Engineer: The target is the non-heme iron oxygenase ferredoxin subunit from an unclassified Raineyella.

Target sequence: MPVRQPDRPRDQASLPALRVAPVDALADGSALVVDGTVNGTGVDIAVFRSGGRFYALDDICTHRYASLADGRVGDGWVECPVHAARFSLRTGEALCPPATAPERTHRVELRGDEIWLCPGTPADGGGRTDGRTD

Starting minibinder sequence: QPPLSEAERFAAYNAIFHYGLRQEIARGSVDRDEMLRLLLRYGFEPEELEALLLAIRRRAAQHAAFGDRLTPQ

Folding the sequences together gives this model.
Amino acid sequence: MPVRQPDRPRDQASLPALRVAPVDALADGSALVVDGTVNGTGVDIAVFRSGGRFYALDDICTHRYASLADGRVGDGWVECPVHAARFSLRTGEALCPPATAPERTHRVELRGDEIWLCPGTPADGGGRTDGRTD
Amino acid sequence: QPPLSEAERFAAYNAIFHYGLRQEIARGSVDRDEMLRLLLRYGFEPEELEALLLAIRRRAAQHAAFGDRLTPQ
Repeated sequence: MPVRQPDRPRDQASLPALRVAPVDALADGSALVVDGTVNGTGVDIAVFRSGGRFYALDDICTHRYASLADGRVGDGWVECPVHAARFSLRTGEALCPPATAPERTHRVELRGDEIWLCPGTPADGGGRTDGRTD
Repeated sequence: QPPLSEAERFAAYNAIFHYGLRQEIARGSVDRDEMLRLLLRYGFEPEELEALLLAIRRRAAQHAAFGDRLTPQ
């Protein structure tokens, strides 16, 4: 059933998607960082692989200035290397103290065997809830 | 004077990191005393130096593998 929406242009980012790396170049439990000037947002974005899926968060831990890409990756979470703050890879939400503020997410797409990043576009796609499951 | 805002601290940390990263990529080393002076000048703790240097080394290793595509020169 198609959902008719009003025009909502204010949540659209106009930044181009960019190719990050081949899928095989990023091992499970590992991360790559796309520099803020390369991605167009001005802040570094970390791209993670966990459980065969790919995720992207702003790289700097909201609790302490540290790279999340250096952190330990678990099943659906990443742990800041400094104070063990954990964040959901899917939603960016802080999962435990000391972190309380979420990390911004960014959409990741697989195009062929390449990882593509959509900087500034939230990972969940922004769809309104109407019972649809993705 | 009030302390730096979170936004100003974030910007300062990023600038220090990328300055050190360019040294590491270009020369294979960073000037630790200079990096520490920069951290202290912007109100960071001396204990943050080792995490910063580790992050720089790991990002430089990524640059060696992927070139300028992920980290511009």

Analyst: All structures and effects on binding here come from computational prediction, not from laboratory measurement.

Engineer: If Arg59Lys were the only change to the starting binder, would binding stay the same?

Analyst: No, it is predicted to fall sharply. Arg59, on the binder's third helix, lies against target Val33 and forms salt bridges with target Asp44 and Asp59. With lysine, no reliable bound arrangement emerges. The charge is unchanged, so arginine's broad guanidinium group probably matters for reaching both carboxylates. The starting sequence remains the working design.

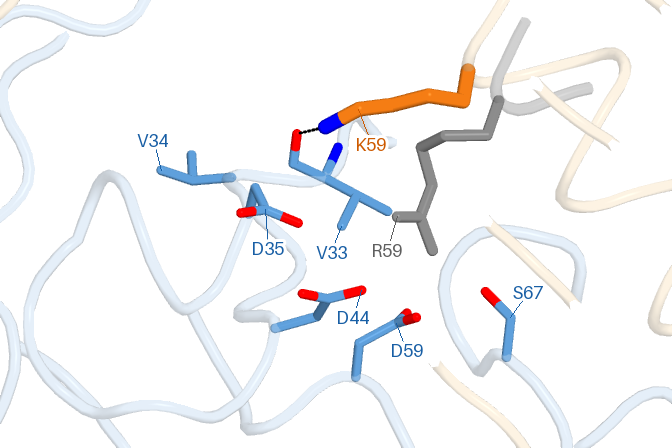
Arg59Lys near target Val33, Asp44 and Asp59, with the old side chain in gray, the new one in orange and target residues in blue. The close-ups each come from a single predicted structure, whose polar contacts are dashed; the text follows the consensus of the predictions, so the two can differ.

Engineer: Does Gln62Val raise, lower or preserve binding?

Analyst: It lowers predicted binding greatly. Gln62, a turn further along that helix, rests on target Leu32 and Val33 and hydrogen-bonds to the Val33 backbone. Valine is shorter and has no polar group for that bond, which may be why the complex can no longer be placed with confidence. Glutamine stays.

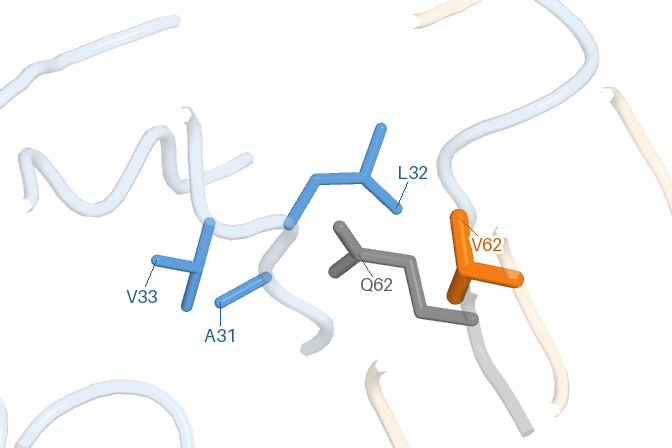
Gln62Val beside target Ala31, Leu32 and Val33.

Engineer: Will Leu54Met let the binder engage the target more strongly?

Analyst: Yes, much more strongly, according to the prediction. Leu54, also on the third helix, has no consistent contact, whereas methionine settles against target Asp70. Binder Ala51 and Arg58 gain packing with target Ala66 and Ala69 respectively, and binder His18 gains a hydrogen bond to target Asp35. A flexible, unbranched side chain seems to let the helix seat more closely. Met54 enters the working design.

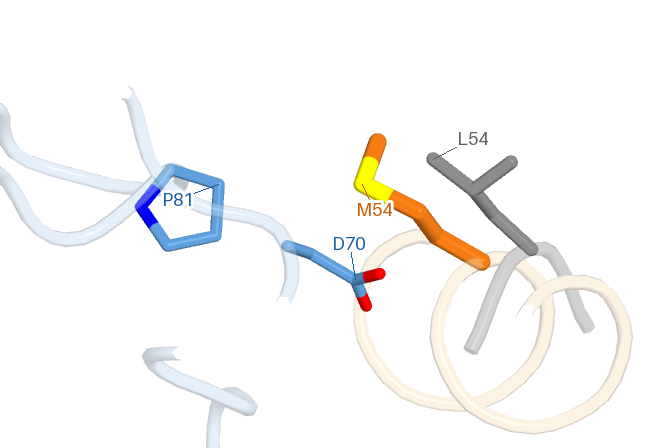
Leu54Met with target Asp70 and Pro81.

Engineer: With Glu48Asp as the only difference from the working design, would binding hold steady?

Analyst: Yes, it is expected to stay about the same. Glu48, on the third helix, only grazes target Arg64 and Tyr65. The shorter aspartate forms a salt bridge with Arg64, but such pairs may add little when water competes for the charges. Glu48 is retained.

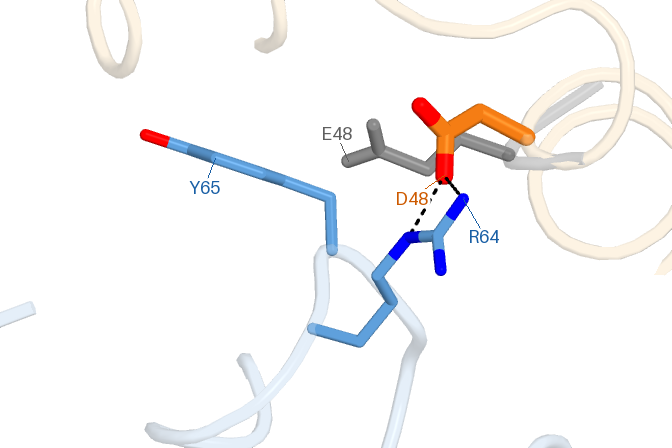
Glu48Asp next to target Arg64 and Tyr65.

Engineer: What does Arg9Lys do to binding?

Analyst: It lowers it in the prediction. Arg9, on the first helix, brushes target Tyr65, and lysine packs against that ring more fully. Other contacts appear too, including a salt bridge from binder Arg59 to target Asp35. However, binder His18 loses its bond to Asp35, and binder Arg69 loses its bonds to the backbone of target Arg19 and Val20. Those distant losses may outweigh the gains, so Arg9 stays.

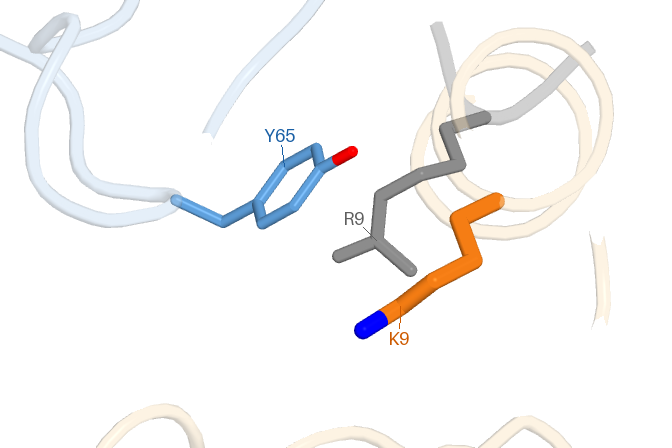
Arg9Lys beside target Tyr65.

Engineer: Will Thr71Asn give a stronger hold on the target?

Analyst: No, the predicted hold is weaker. Thr71, in the binder's tail loop, lightly touches target Val33 and Asp35, while asparagine skims Asp35 and Val38. Binder Gln62 gains packing on target Val33, and binder Glu47 loses a salt bridge with target Arg64. The faint local contacts don't explain the decline. Threonine is kept.

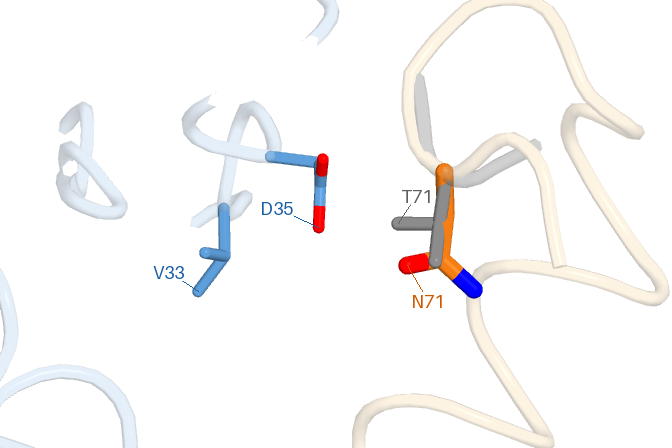
Thr71Asn near target Val33 and Asp35.

Engineer: If Gln62Val were made now, with Met54 present, would binding be unchanged?

Analyst: No, predicted binding drops steeply. Here Gln62 still leans on target Leu32 and bonds to the backbone of target Val33, and valine again leaves no dependable pose. The improvement at position 54 apparently cannot make up for losing this anchor, and Gln62 remains.

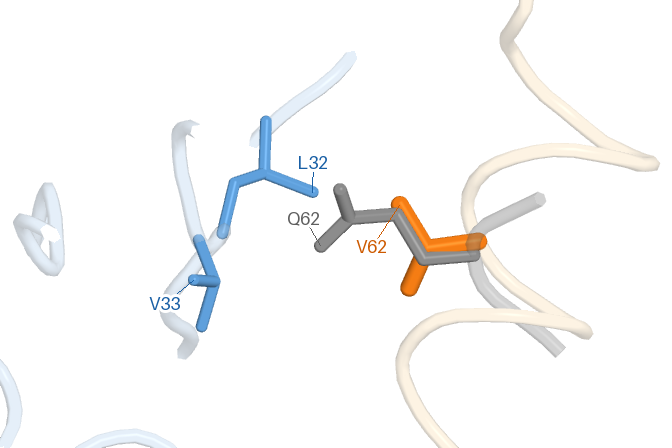
Gln62Val with target Leu32 and Val33.

Engineer: Does Ala65Arg strengthen, weaken or preserve binding?

Analyst: It strengthens it in the model. Binder Ala65, late in the third helix, makes no lasting contact. Arginine reaches across to hydrogen-bond with the backbone of target Ala25. Its length and hydrogen-bond donors plausibly suit a carbonyl that alanine cannot reach. The working design now carries Arg65 along with Met54.

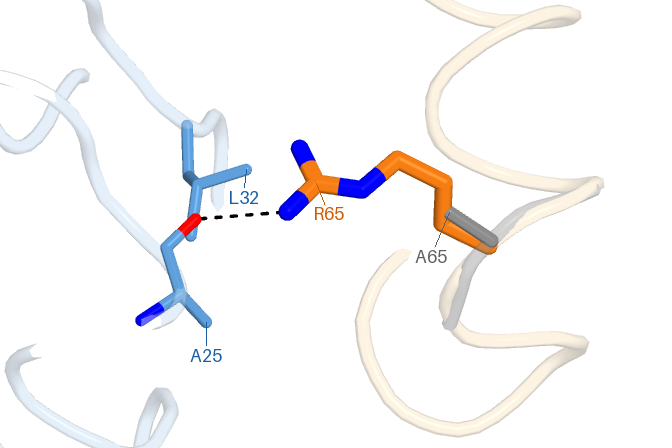
Ala65Arg near target Ala25 and Leu32.

Engineer: Will Thr71Met make the binder engage more tightly?

Analyst: No, far less tightly, by prediction. Methionine trades threonine's light touch on target Val33 and Asp35 for an equally light one on Asp35 and Val38. Binder Arg58 also loses its hydrogen bond to the backbone of target Ala31. The longer, greasier side chain finds no real packing and may disturb how the tail lies. Thr71 stays.

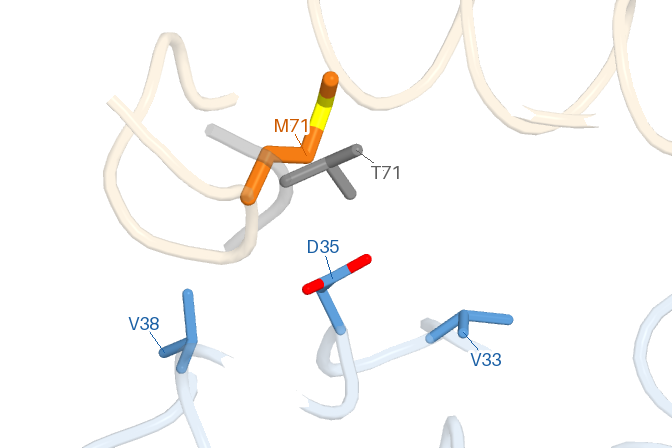
Thr71Met among target Val33, Asp35 and Val38.

Engineer: Would binding stay the same with Arg58His alone?

Analyst: Yes, about the same is predicted. Arg58, in the middle of the third helix, bonds to the backbone of target Ala31 and Ala69, packs against Ala69 and Asp70, and forms a salt bridge with Asp70. Histidine keeps the packing and the Ala31 bond and hydrogen-bonds to Asp70. The Ala69 bond goes, as does binder Leu70's packing on target Val20. Packing and hydrogen bonding seem sufficient here without the salt bridge. With no clear gain, Arg58 is retained.

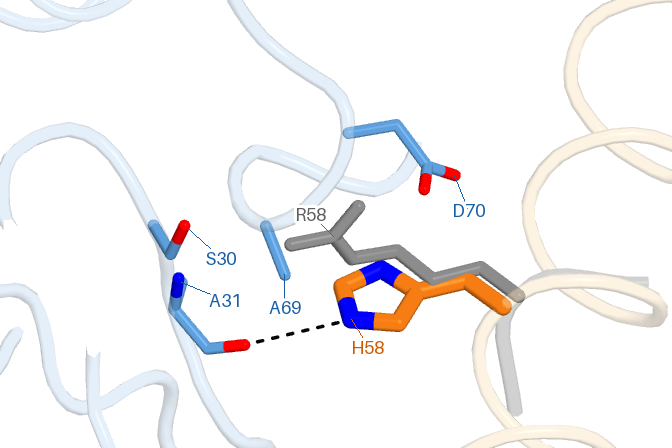
Arg58His with target Ser30, Ala31, Ala69 and Asp70.

Engineer: Is binding raised, lowered or preserved by Met54Arg?

Analyst: Lowered, the prediction says. Arginine replaces methionine's packing on target Asp70 with a salt bridge, and binder Tyr13 gains a bond to the backbone of target Tyr65. But binder Phe10 parts from target Pro6, binder Ala51 from target Ala66, and binder Arg58 loses its bond to target Ala31. Pairing the charges appears to come at the expense of the surrounding fit, so Met54 stays.

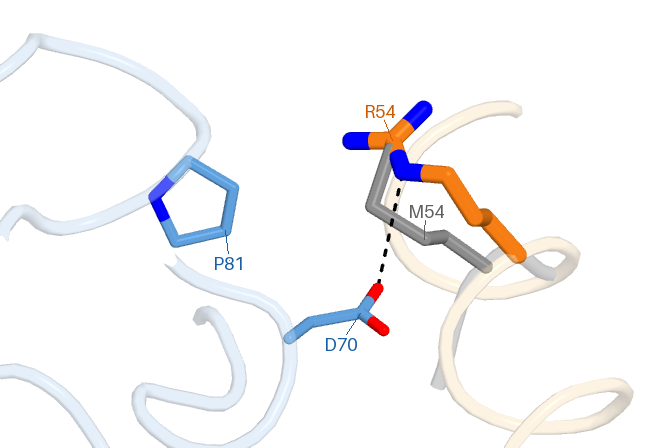
Met54Arg beside target Asp70 and Pro81.

Engineer: With Arg65 now in the binder, will Glu48Asp make it engage more strongly?

Analyst: No, about as strongly in the model. In this design Glu48 lies against target Tyr65, and aspartate exchanges that for the salt bridge with target Arg64. The two interactions seem to be of similar worth, and the working design keeps glutamate.

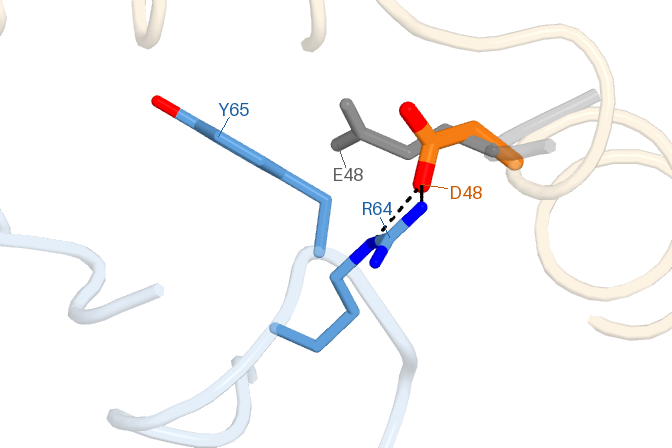
Glu48Asp alongside target Arg64 and Tyr65.

Engineer: If Thr71Ala were the only difference, would binding remain as it is?

Analyst: No, a large decrease is predicted. Alanine loses the light contacts with target Val33 and Asp35 and only grazes Val38. Nearby, binder Arg69 loses its bonds to the backbone of target Arg19 and Val20. Since smaller, longer and other polar side chains all fare worse, threonine's branched shape and hydroxyl may help set the loop's conformation. It stays.

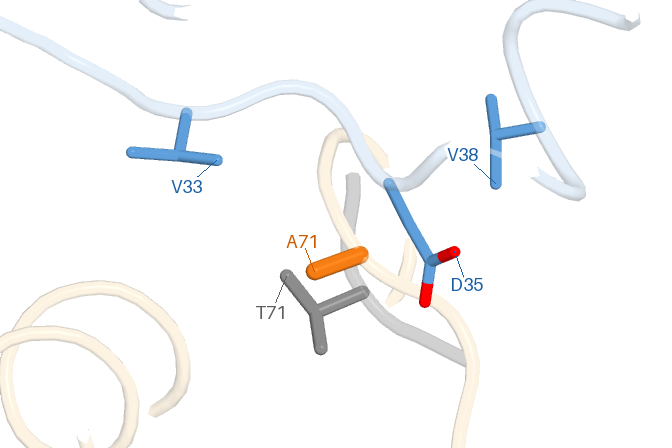
Thr71Ala near target Val33, Asp35 and Val38.

Engineer: Does Met54Phe raise, lower or preserve binding?

Analyst: It lowers computed binding by a wide margin. Like methionine, phenylalanine packs on target Asp70, and binder Tyr13 gains its bond to the target Tyr65 backbone. Yet the backbone of binder Ala55 loses a hydrogen bond to Asp70, binder Ala51 leaves target Ala66, and binder Phe10 leaves target Gln5. The rigid ring probably pushes the helix out of position. Methionine is kept.

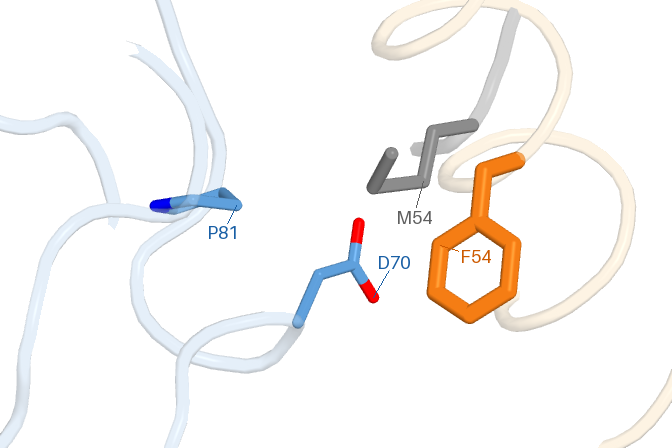
Met54Phe with target Asp70 and Pro81.

Engineer: Will Glu6Ser tighten the binder's grip?

Analyst: No, the predicted grip is about the same. Glu6, on the first helix, rests against target Arg4, while serine only brushes Arg4 and target Tyr65. Losing both length and charge costs little, suggesting a peripheral contact. Glu6 remains.

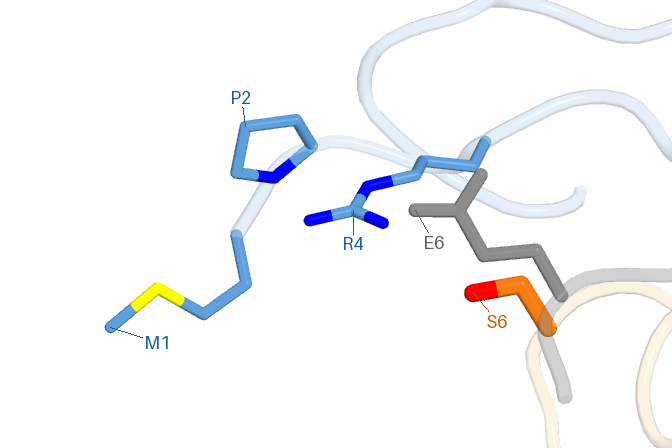
Glu6Ser near target Met1, Pro2 and Arg4.

Engineer: Would Met54Tyr, on its own, leave binding the same?

Analyst: No, it is expected to decrease greatly. Tyrosine also packs on target Asp70, and binder Arg9 and Tyr13 gain contacts with target Tyr65. However, binder Phe10 loses target Gln5 and Pro6, and binder Ala51 loses target Ala66. That last contact arrives with methionine and disappears with arginine and both aromatics, suggesting that bulkier ends prevent close seating. Met54 stays.

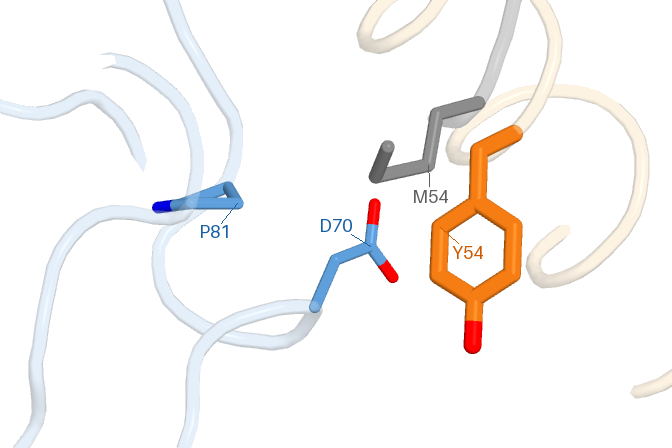
Met54Tyr next to target Asp70 and Pro81.

Engineer: Which way does Arg69Glu move binding, if at all?

Analyst: It roughly preserves predicted binding. Binder Arg69, in the tail loop, bonds to the backbone of target Arg19 and Val20 but sits close to Arg19's positive charge. Glutamate gives up those bonds and forms a salt bridge with Arg19. The effects appear to cancel, and Arg69 is retained.

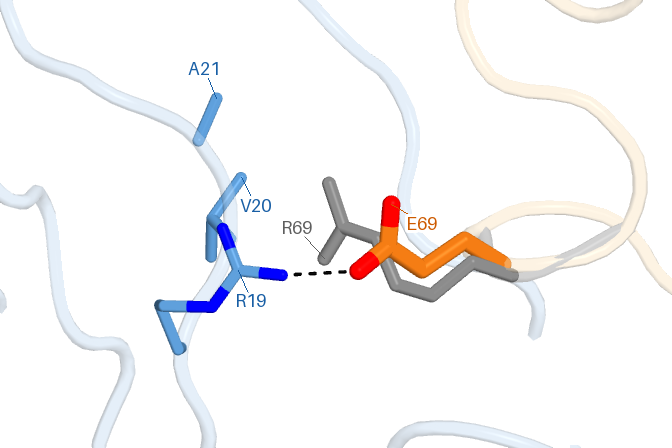
Arg69Glu with target Arg19, Val20 and Ala21.

Engineer: Will Phe66Thr let the binder engage more strongly?

Analyst: No, much less strongly in the prediction. Phe66, near the end of the third helix, covers a hydrophobic patch of target Ala21, Ala25 and Leu32. Threonine makes no stable contact, probably being too small and polar. Binder Phe10 also loses target Pro6 and Val43, and binder Ala51 loses target Ala66. New contacts from binder Tyr13 and Leu70 don't compensate, so Phe66 stays.

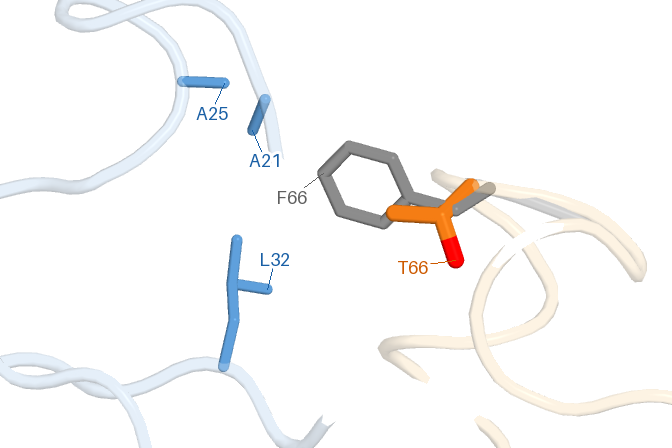
Phe66Thr facing target Ala21, Ala25 and Leu32.

Engineer: Which design comes out best overall?

Analyst: The one carrying Leu54Met/Ala65Arg. It is predicted to bind far better than the starting design, with a confidently modelled interface.

Its sequence is: QPPLSEAERFAAYNAIFHYGLRQEIARGSVDRDEMLRLLLRYGFEPEELEALLMAIRRRAAQHARFGDRLTPQ

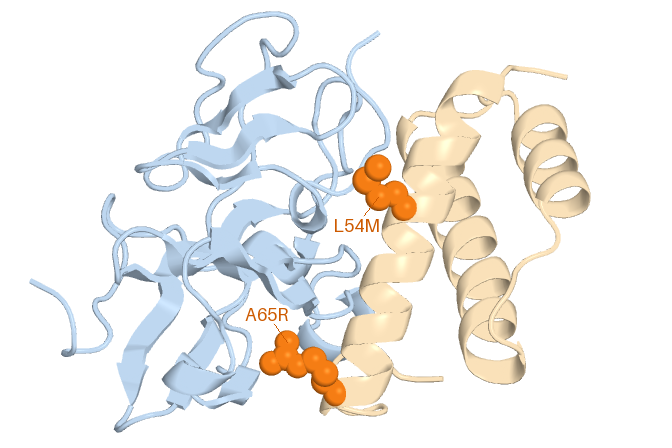
The whole final complex, with the target in pale blue, the binder in pale orange and the side chains that differ from the start as orange spheres.

Engineer: What does this target want from a binder?

Analyst: The predictions favor an interface carried by the third helix. They call for arginine at 59 to pair with target Asp44 and Asp59, glutamine at 62 to bond to the target Val33 backbone, and a large hydrophobic ring at 66 over target Ala21, Ala25 and Leu32. Flexible methionine at 54 suits target Asp70, and arginine at 65 reaches the target Ala25 backbone. Position 58 accepts arginine or histidine, both of which pack and donate hydrogen bonds. Threonine at 71 and arginine at 9 are preferred despite their light contacts, while 6, 48 and 69 tolerate the replacements tried.

The predictions argue against lysine at 9 or 59, valine at 62, threonine at 66, aromatics or arginine at 54, and asparagine, methionine or alanine at 71. They also show that a new salt bridge need not help when it displaces packing or backbone hydrogen bonds.